Side-chain substitutions in a minibinder against an LprI domain protein

The target is a lysozyme inhibitor LprI N-terminal domain-containing protein from Pseudoalteromonas: MKRTNLMALSLLLAPSVHALDNLRDCSALESDHPEKAKKYIQCLDQNIELLKSSEQTWFQKLKLDIEKIQEDTGNTQLLPIIKRAASNQVNYMEDTCRWRYLHKMPNPTKAAIAYKTCEINLRKQNLETLKMPY

The starting design is a 75-residue minibinder: QDDWLRELISRLSSAGATNTDLDEIESIDVSKLSPSEIQALVRALFNANGGDDPIDVEFSKKAKEVLRKLLRRLR

Backbone model:
């Protein structure tokens, strides 16, 4: 009896199935105290993985749609520009979050939280850009 | 419960996508899949191609056709 429910529950807990836009609310776990922040950081990391999965889905959809448009129109300039924009967004995010991390050093807990909250914000913005109509 | 689809998603996630797997996915009536089943299949196909570089990942022609069919259902 419980084994069947556990198998069904495991399927329901598969994070990629539920979570393209359904981030966890981490605010109740917030702490910058090292021993209390472990659960907060884990919650932030879960949201980062959900955002990465969503970004990958929407970016690949964009690539495939634009490849088809290029095939249909002969306009071959679109995909290189889209790939370059994606690369620039990654570099922008990494540098923006790196200086915020370094600003909190030598406190490694505060630095990690600063990077991860920065990353979440920028990935959410990128996801909204990827979803824009075209 | 659709045990066949769940087993396919599991195999794709662990072992990668063969042409036989792509034929199986192409034969699915996607109008009968839930949004969450579509997302799970898409994620499994992305993982099956290896590499974590979404910018430069390239899919085979057959994989692209399958992905376009699945992703058309995504809002």
């Amino acid at each position: 009896m419980k084994r069947t429910n556990l198998m069904a529950l495991s399927l329901l807990l598969a994070p990629s199935v539920h979570a393209l836009d359904n981030l966890r609310d981490c605010s109740a776990l917030e702490s910058d105290h090292p021993e209390k922040a472990k659960k907060y950081i884990q919650c932030l990391d879960q949201n980062i993985e959900l955002l990465k999965s969503s970004e990958q889905t929407w970016f690949q959809k964009l690539k495939l749609d634009i490849e088809k448009i290029q095939e249909d129109t002969g306009n071959t300039q679109l995909l290189p520009i889209i790939k370059r924009a994606a690369s620039n967004q990654v570099n922008y995010m990494e540098d923006t979050c790196r200086w915020r991390y370094l600003h909190k050093m030598p406190n490694p807990t505060k630095a990690a939280i600063a990077y991860k909250t920065c990353e979440i914000n920028l990935r959410k913005q990128n996801l909204e850009t990827l979803k824009m109509p075209y | 419960q659709d045990d066949w689809l769940r087993e396919l998603i599991s195999r794709l996630s662990s072992a990668g996508a063969t042409n036989t797997d792509l034929d199986e996915i192409e034969s699915i009536d996607v109008s009968k899949l839930s949004p969450s089943e579509i997302q799970a299949l898409v994620r499994a196909l992305f993982n099956a191609n290896g590499g974590d570089d979404p910018i430069d990942v390239e899919f085979s022609k057959k994989a692209k056709e399958v992905l376009r069919k699945l992703l058309r259902r995504l809002r």

The site is helical, centered on the target's Gln56 to Glu67, with a neighboring patch formed by its Phe59, Lys83, Ala86 and Ser87. The binder meets it with helix 3, helix 4 and the loop between them. Every structure and outcome here is a computer prediction of the interface, and none was measured in a lab. Each variant is built on the template, the best design so far, and compared with it.

We begin by changing the binder's arginine 6 to valine, arginine 43 to valine and leucine 71 to tryptophan. The arginines graze the target's Leu11 and Ser53, respectively, and Leu71 rests against its Lys61. This form is predicted to perform worse than the template. Trp71 spreads across the target's Thr57, Trp58 and Lys61, but the binder shifts and its Leu74 loses the target's Trp58. The large ring may be displacing a neighbor.

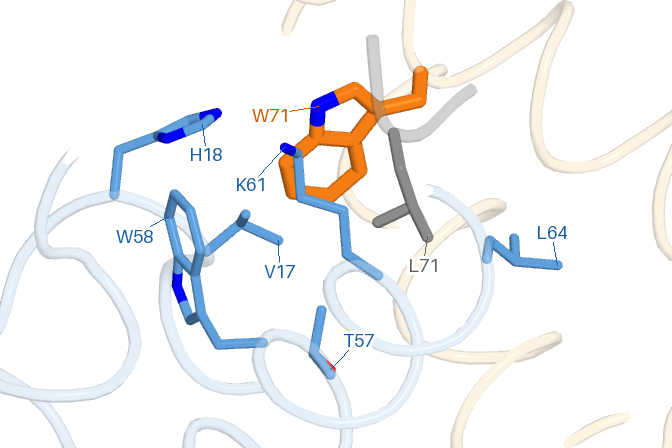
Leucine 71 to tryptophan near the target's Thr57, Trp58 and Lys61, with the old side chain gray, the new one orange and target residues blue. Dashes in these pictures mark polar contacts in a single prediction; the text counts only contacts that most of the models share.

Next come phenylalanine 46 to histidine, isoleucine 55 to alanine and leucine 71 to phenylalanine. Phe46 lies against the target's Gln56, Thr57 and Gln60, Ile55 fills its Phe59 patch, and Leu71 meets its Lys61. The set is expected to weaken binding greatly. No reliable placement emerges. Alanine would leave much of the patch uncovered, a plausible cost, though any of the three could be responsible.

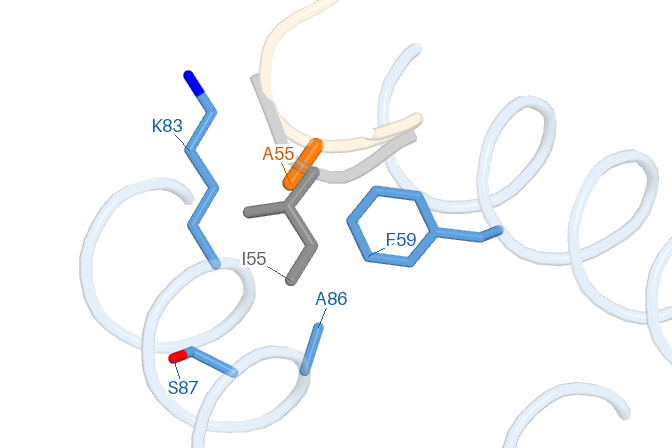
Isoleucine 55 to alanine among the target's Phe59, Lys83, Ala86 and Ser87.

Another variant takes arginine 43 to methionine, glutamate 58 to leucine and leucine 67 to glutamine. Arg43 brushes the target's Ser53, Glu58 forms a salt bridge with its Lys83 while sitting near its like-charged Glu67, and Leu67 touches its Leu64. Introduced into this binder, these are a predicted setback. Met43 reaches the target's Gln56 and Gln67 hydrogen-bonds to its Gln60, but the pose moves and Leu58 makes no steady contact. Losing the salt bridge and making a nonpolar contact polar may outweigh the gains.

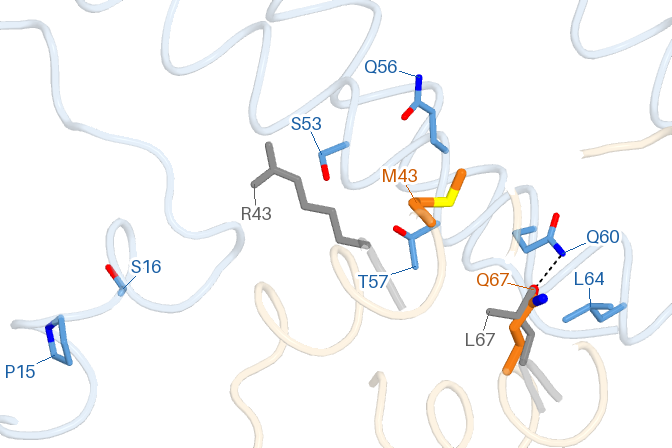
Arginine 43 to methionine and leucine 67 to glutamine, with the target's Gln56, Gln60 and Leu64.

The same Arg43, Glu58 and Leu71 are varied together in arginine 43 to glutamate, glutamate 58 to tyrosine and leucine 71 to valine. This yields a binder predicted to grip far less firmly. Glu43 hydrogen-bonds to the target's Thr57, and Tyr58 finds no lasting partner. In the shifted pose Val71 touches the target's Leu64 while the binder's Leu67 loses it, suggesting that helix 4 sits less well.

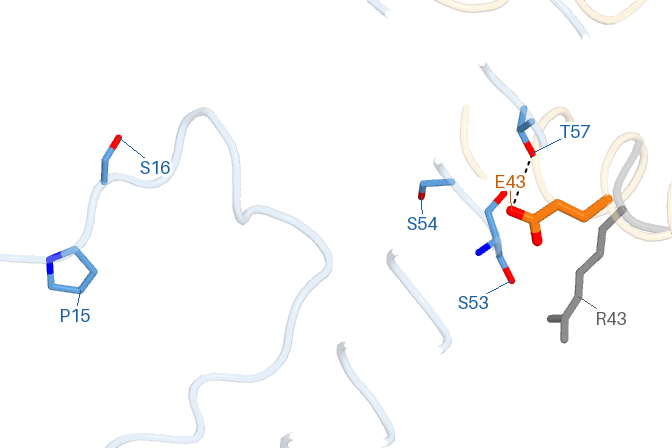
Arginine 43 to glutamate near the target's Ser53 and Thr57.

Now phenylalanine 59 goes to methionine, leucine 71 to phenylalanine and arginine 75 to alanine. The binder's Phe59 leans on the target's Gln60, Leu71 on its Lys61, and Arg75 skims its Trp58. In the model, this form performs far worse. Its position on the target is uncertain, so contacts cannot explain the drop, although Phe71 is shared with an earlier large loss.

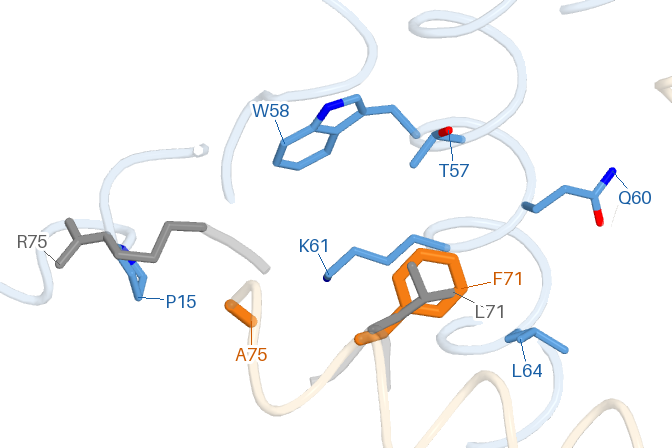
Leucine 71 to phenylalanine and arginine 75 to alanine, with the target's Trp58 and Lys61.

Within helix 4, we try leucine 67 to phenylalanine, arginine 68 to aspartate and leucine 71 to threonine. Leu67 and Arg68 both contact the target's Leu64, beside Leu71 on its Lys61. Arg68 also hydrogen-bonds to that leucine's backbone and pairs with the target's Glu67. These substitutions are expected to weaken binding sharply. The model finds no convincing arrangement. Aspartate would face a like charge where arginine had a salt bridge, which is one likely cost.

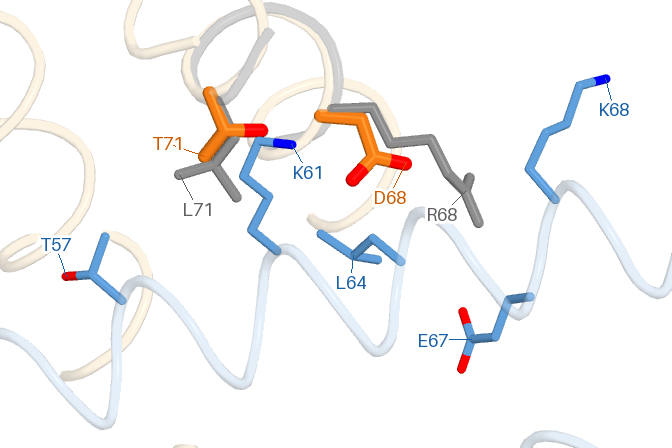
Arginine 68 to aspartate and leucine 71 to threonine, overlaid on the template's pose near the target's Lys61, Leu64 and Glu67.

The next set is phenylalanine 46 to leucine, phenylalanine 59 to tyrosine and arginine 75 to lysine. Both phenylalanines touch the target's Gln60, and Arg75 is at the edge of its Trp58. Together they are a predicted improvement, and this variant becomes the template. The binder resettles with Leu46 against the target's Thr57 and Gln60, and Tyr59 only lightly engaged. The backbone of Lys75 hydrogen-bonds to the target's His18, and Arg43 bonds to its Ser53. A smaller residue at 46 may let helix 3 seat better, but its effect is not isolated.

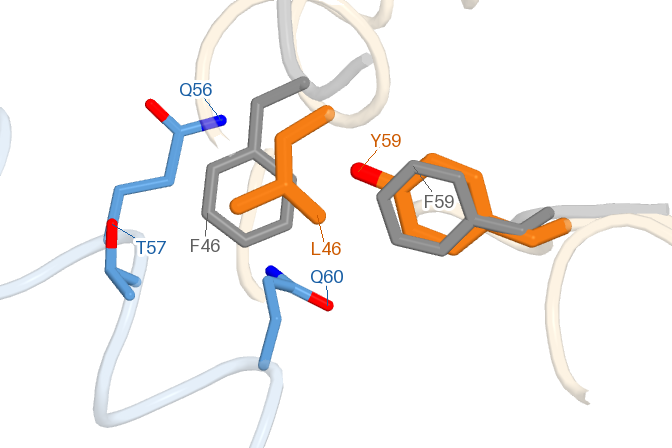
Phenylalanine 46 to leucine and phenylalanine 59 to tyrosine, with the target's Gln56, Thr57 and Gln60.

On this template, alanine 15 goes to glycine, arginine 43 to leucine and proline 54 to alanine. Ala15 has no steady target contact, Arg43 bonds to the target's Ser53, and Pro54's backbone bonds to its Gln60. The resulting binder is predicted to grip about as firmly, and the template stays. Leu43 rests on the same serine and Ala54 keeps the backbone bond, so the contacts seem to be largely preserved or exchanged evenly.

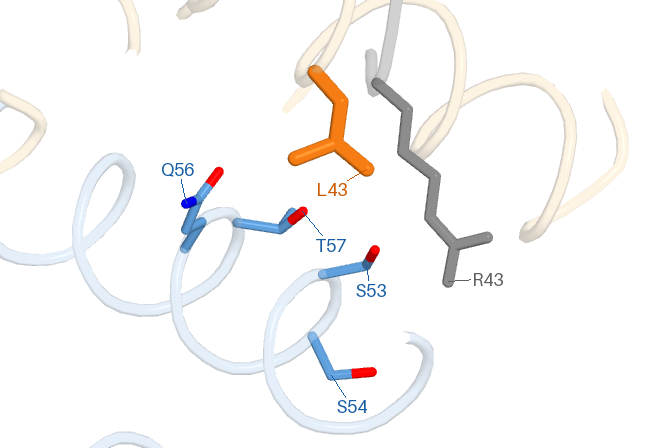
Arginine 43 to leucine beside the target's Ser53.

We then combine aspartate 56 to asparagine, leucine 67 to alanine and leucine 71 to phenylalanine. Asp56 lies loosely by the target's Lys63 and Lys83, while the leucines cover its Leu64 and Lys61. This form is computed to perform far worse. It has no dependable pose. Shrinking one leucine and enlarging the other could spoil the fit of helix 4.

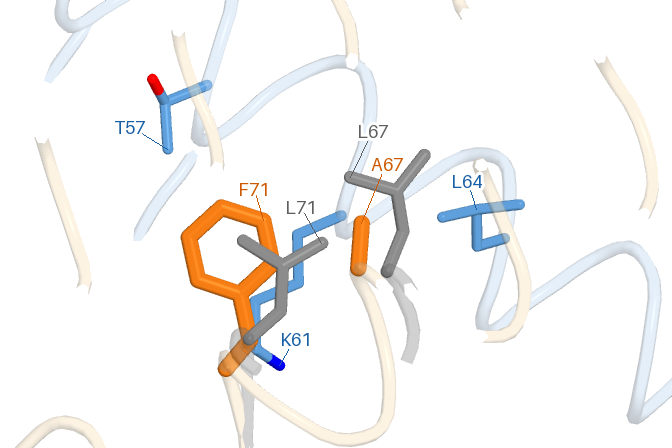
Leucine 67 to alanine and leucine 71 to phenylalanine, overlaid on the template's pose by the target's Lys61 and Leu64.

Toward the binder's C-terminus, lysine 64 goes to arginine, leucine 74 to serine and lysine 75 to aspartate. Lys64 touches the target's Leu64 and pairs with its Glu67, Leu74 brushes its Thr57 and Trp58, and Lys75's backbone bonds to its His18. The trio is expected to weaken binding greatly. The complex is too uncertain to show why. Arginine keeps the positive charge, so the loss of nonpolar bulk at 74 or the charge reversal at 75 may matter more.

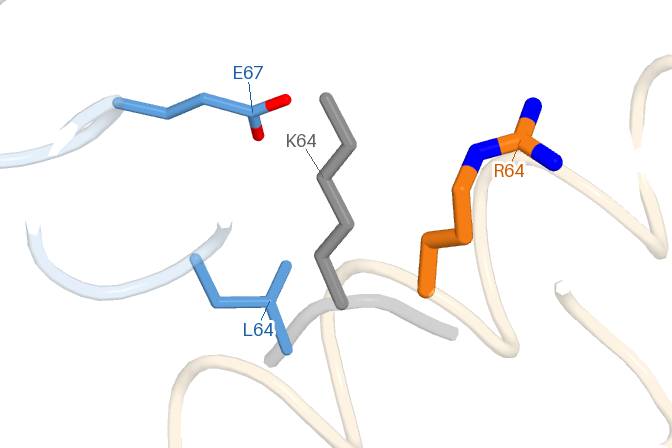
Lysine 64 to arginine, overlaid on the template's pose near the target's Leu64 and Glu67.

Another variant changes alanine 17 to aspartate, proline 35 to valine and aspartate 56 to asparagine. Only Asp56 meets the target, lightly, at its Lys63 and Lys83. These are a predicted improvement and are carried forward. The new residues add no contacts themselves, but the pose shifts. Tyr59 now hydrogen-bonds to the target's Gln60, Gln39 meets its Thr57 and Leu74 its Lys61, while Arg43 loses its bond and Leu46 its earlier contacts. The benefit looks indirect, perhaps from replacing a proline in helix 3. Asn56 is evidently tolerable, which points to the leucine substitutions in the earlier variant containing it.

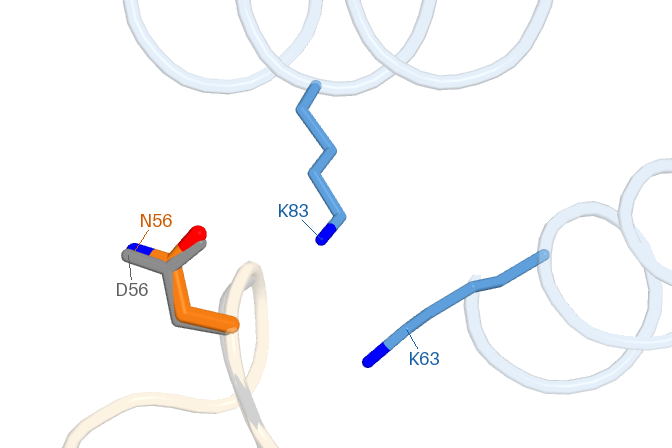
Aspartate 56 to asparagine near the target's Lys63 and Lys83.

Next are leucine 46 to isoleucine, valine 57 to alanine and lysine 75 to arginine. Leu46 now sits on the target's Gln56, Val57's backbone bonds to its Lys63, and Lys75 grazes its Trp58. This yields a binder predicted to grip less firmly. Ile46 adds the target's Gln60, Ala57 keeps the backbone bond and Arg75 settles on the tryptophan. However, Gln39 and Leu74 lose their newly gained contacts, which may offset these additions.

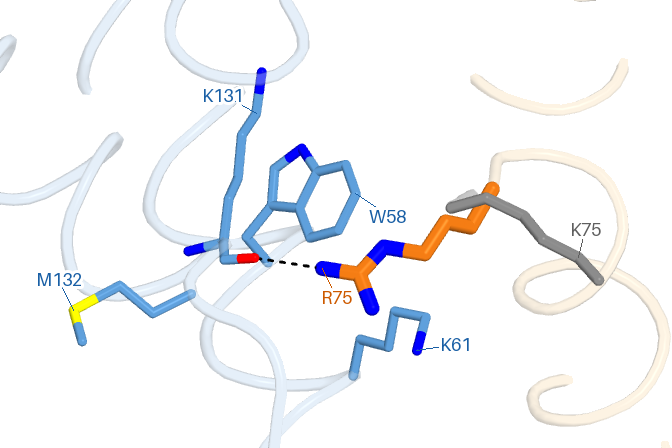
Lysine 75 to arginine beside the target's Trp58 and Lys61.

A further set is arginine 43 to leucine, arginine 72 to alanine and arginine 73 to glutamine. Arg43 skims the target's Glu49, Ser53 and Gln56, and the other two have no steady contact. This form is predicted to perform better and becomes the template. Leu43 lies against the target's Ser53, the only new contact. Since it also appeared in a neutral variant, the gain may depend on the new context or on shedding positive charge near a lysine-rich site.

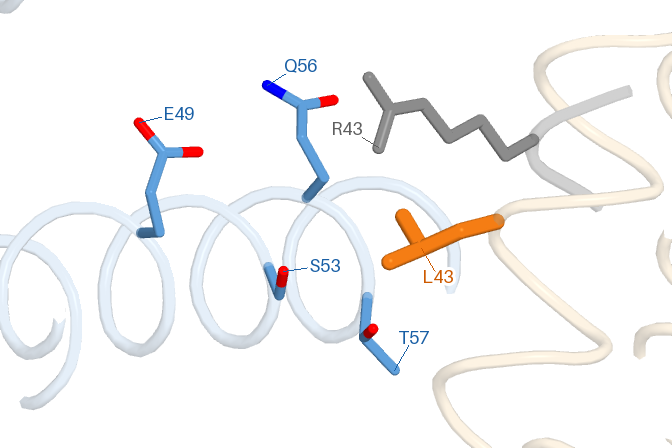
Arginine 43 to leucine among the target's Glu49, Ser53, Gln56 and Thr57.

Now glutamine 39 goes to tyrosine, isoleucine 55 to glutamine and arginine 68 to glutamine. Gln39 lightly touches the target's Leu20, Ser54 and Thr57, Ile55 occupies its Phe59 patch, and Arg68 holds its Leu64. The combination is expected to weaken binding greatly. In a shifted pose, Tyr39 hydrogen-bonds to the target's Trp58 and Gln55 to its Lys83 and Ser87. Yet Gln55 gives up the target's Ala86 and the backbone bond to its Lys63, and Gln68 loses the bond to its Leu64. New polar contacts may repay little of the cost of stripping water from polar groups.

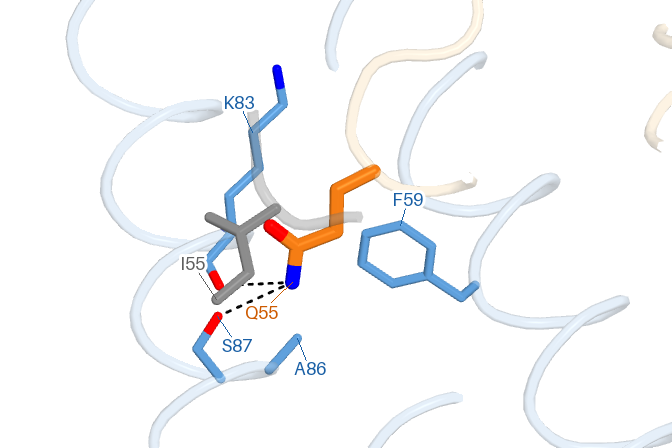
Isoleucine 55 to glutamine among the target's Phe59, Lys83, Ala86 and Ser87.

We also try serine 34 to glutamate, glutamine 39 to leucine and proline 54 to valine. Ser34 brushes the target's His18, Gln39 remains peripheral, and Pro54 touches its Gln56 and bonds to its Gln60. These are a large predicted setback. The pose moves, Glu34 makes no steady contact, Leu39 meets the target's Leu20, Ser53 and Thr57, and Val54 keeps proline's contacts. Little here explains a drop this large.

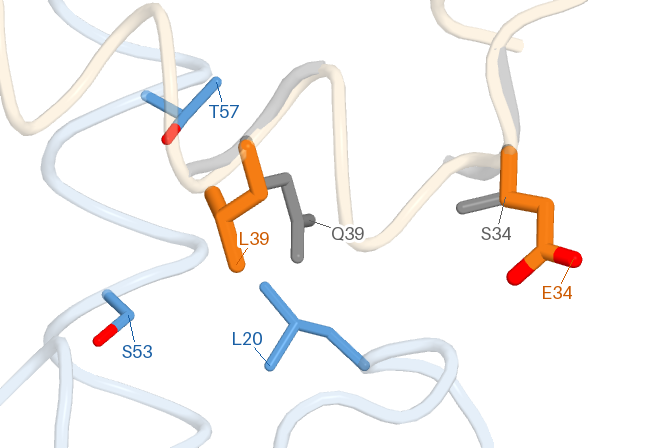
Glutamine 39 to leucine and serine 34 to glutamate, with the old binder overlaid on the new pose by the target's Leu20, Ser53 and Thr57.

Another combination is glutamine 39 to isoleucine, valine 42 to asparagine and leucine 71 to glutamate. Beside the loosely engaged Gln39, Val42 rests on the target's Thr57, and Leu71 still meets its Lys61. The resulting binder is predicted to grip far less firmly. It cannot be placed with confidence. Two nonpolar contacts turn polar, and Leu71 may be serving the lysine's carbon chain in a way glutamate cannot.

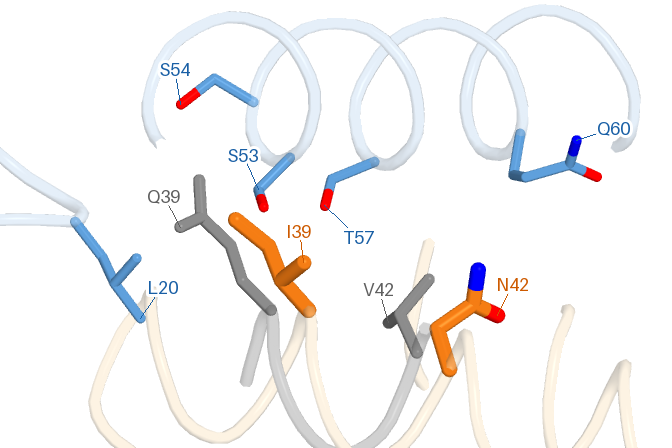
Glutamine 39 to isoleucine and valine 42 to asparagine, overlaid on the template's pose near the target's Leu20, Ser54 and Thr57.

At the binder's tail, leucine 71 goes to phenylalanine, leucine 74 to tyrosine and lysine 75 to serine. Leu71 contacts the target's Lys61, Leu74 its Trp58, and Lys75 just reaches that tryptophan. This form performs far worse in the prediction. No trustworthy pose results. The rings may crowd this corner, consistent with the other variants carrying Phe71.

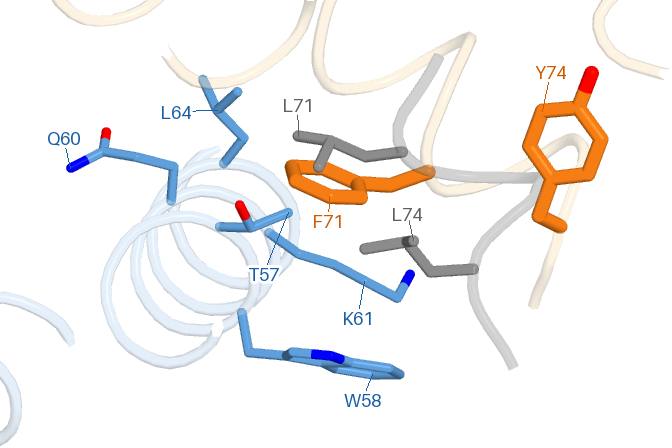
Leucine 71 to phenylalanine and leucine 74 to tyrosine, overlaid on the template's pose by the target's Trp58 and Lys61.

Next, glutamine 39 goes to tryptophan, leucine 43 to serine and proline 54 to threonine. Gln39 grazes the target's Ser54 and Thr57, Leu43 covers its Ser53, and Pro54 meets its Gln56 and Gln60. These are expected to weaken binding sharply. Trp39 lies on the target's Ser54 and Thr57 and Thr54 retains proline's contacts, but Ser43 falls out of contact and Tyr59 loses its hydrogen bond to the target's Gln60. Those losses may contribute.

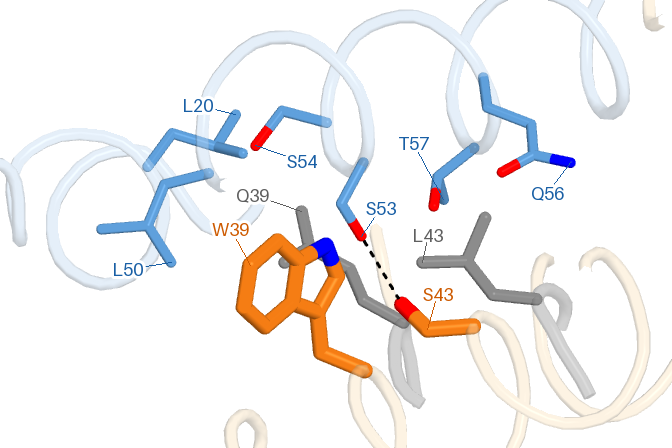
Glutamine 39 to tryptophan and leucine 43 to serine, with the target's Ser53, Ser54 and Thr57.

We then change valine 35 to lysine, valine 57 to glutamine and leucine 71 to glutamine. Val35 has no steady target contact, Val57's backbone bonds to the target's Lys63, and Leu71 rests on its Lys61. Together they are a large predicted setback. The placement is unreliable, leaving the cause open, though position 71 again loses its leucine.

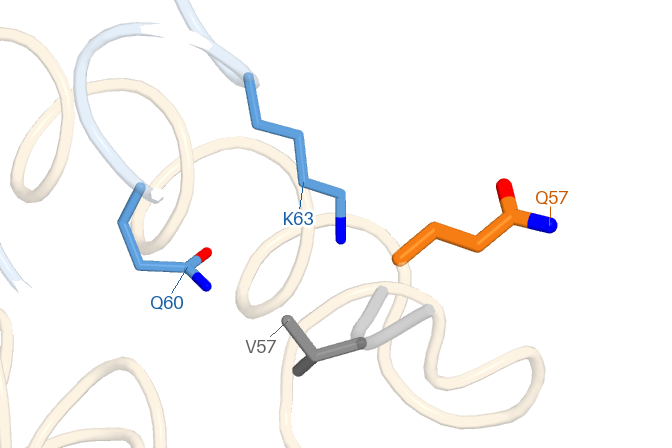
Valine 57 to glutamine, overlaid on the template's pose near the target's Gln60 and Lys63.

The best design overall comes from the variant that replaced the three arginines: QDDWLRELISRLSSAGDTNTDLDEIESIDVSKLSVSEIQALVLALLNANGGDDPINVEYSKKAKEVLRKLLAQLK

It differs from the start by carrying Asp17, Val35, Leu43, Leu46, Asn56, Tyr59, Ala72, Gln73 and Lys75. It is predicted to bind far better, with a confidently modelled interface.

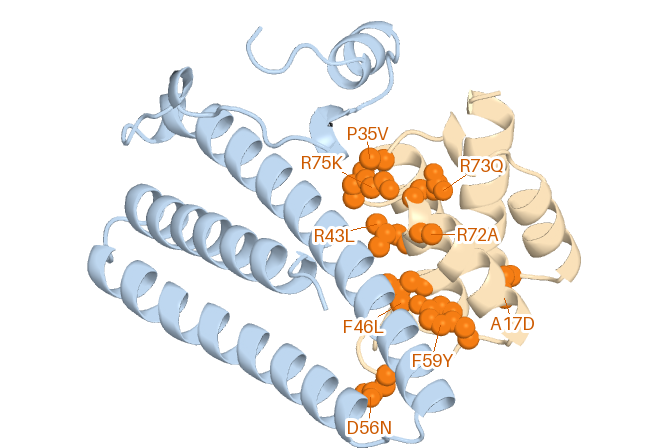
The final complex, with the target pale blue, the binder pale orange and the side chains that differ from the start as orange spheres.

Substitutions always came in groups, so lessons about single positions are inferences. The predictions favor medium-sized nonpolar side chains along the target's helical face. On binder helix 3, Val42, Leu43 and Leu46 meet the target's Thr57, Ser53 and Gln56. Toward the other end, Leu67, Leu71 and Leu74 meet its Leu64, Lys61 and Trp58. In the binder's loop, they favor Ile55 in the target's Phe59 patch, backbone hydrogen bonds from positions 54, 55 and 57 to the target's Gln60 and Lys63, and Tyr59 bonding to that same glutamine. Long, positively charged side chains suit binder positions 64 and 68, where both lie against the target's Leu64 and Lys64 pairs with its Glu67.

The predictions disfavor replacing the binder's Leu71, since every variant that did so fared worse, whether the newcomer was aromatic, smaller or polar. They also argue against small or polar residues at binder position 55, an acid at 68, and bulky or nonpolar replacements for Gln39. Above all, they favor preserving this close fit over adding large rings or extra hydrogen bonds at its expense.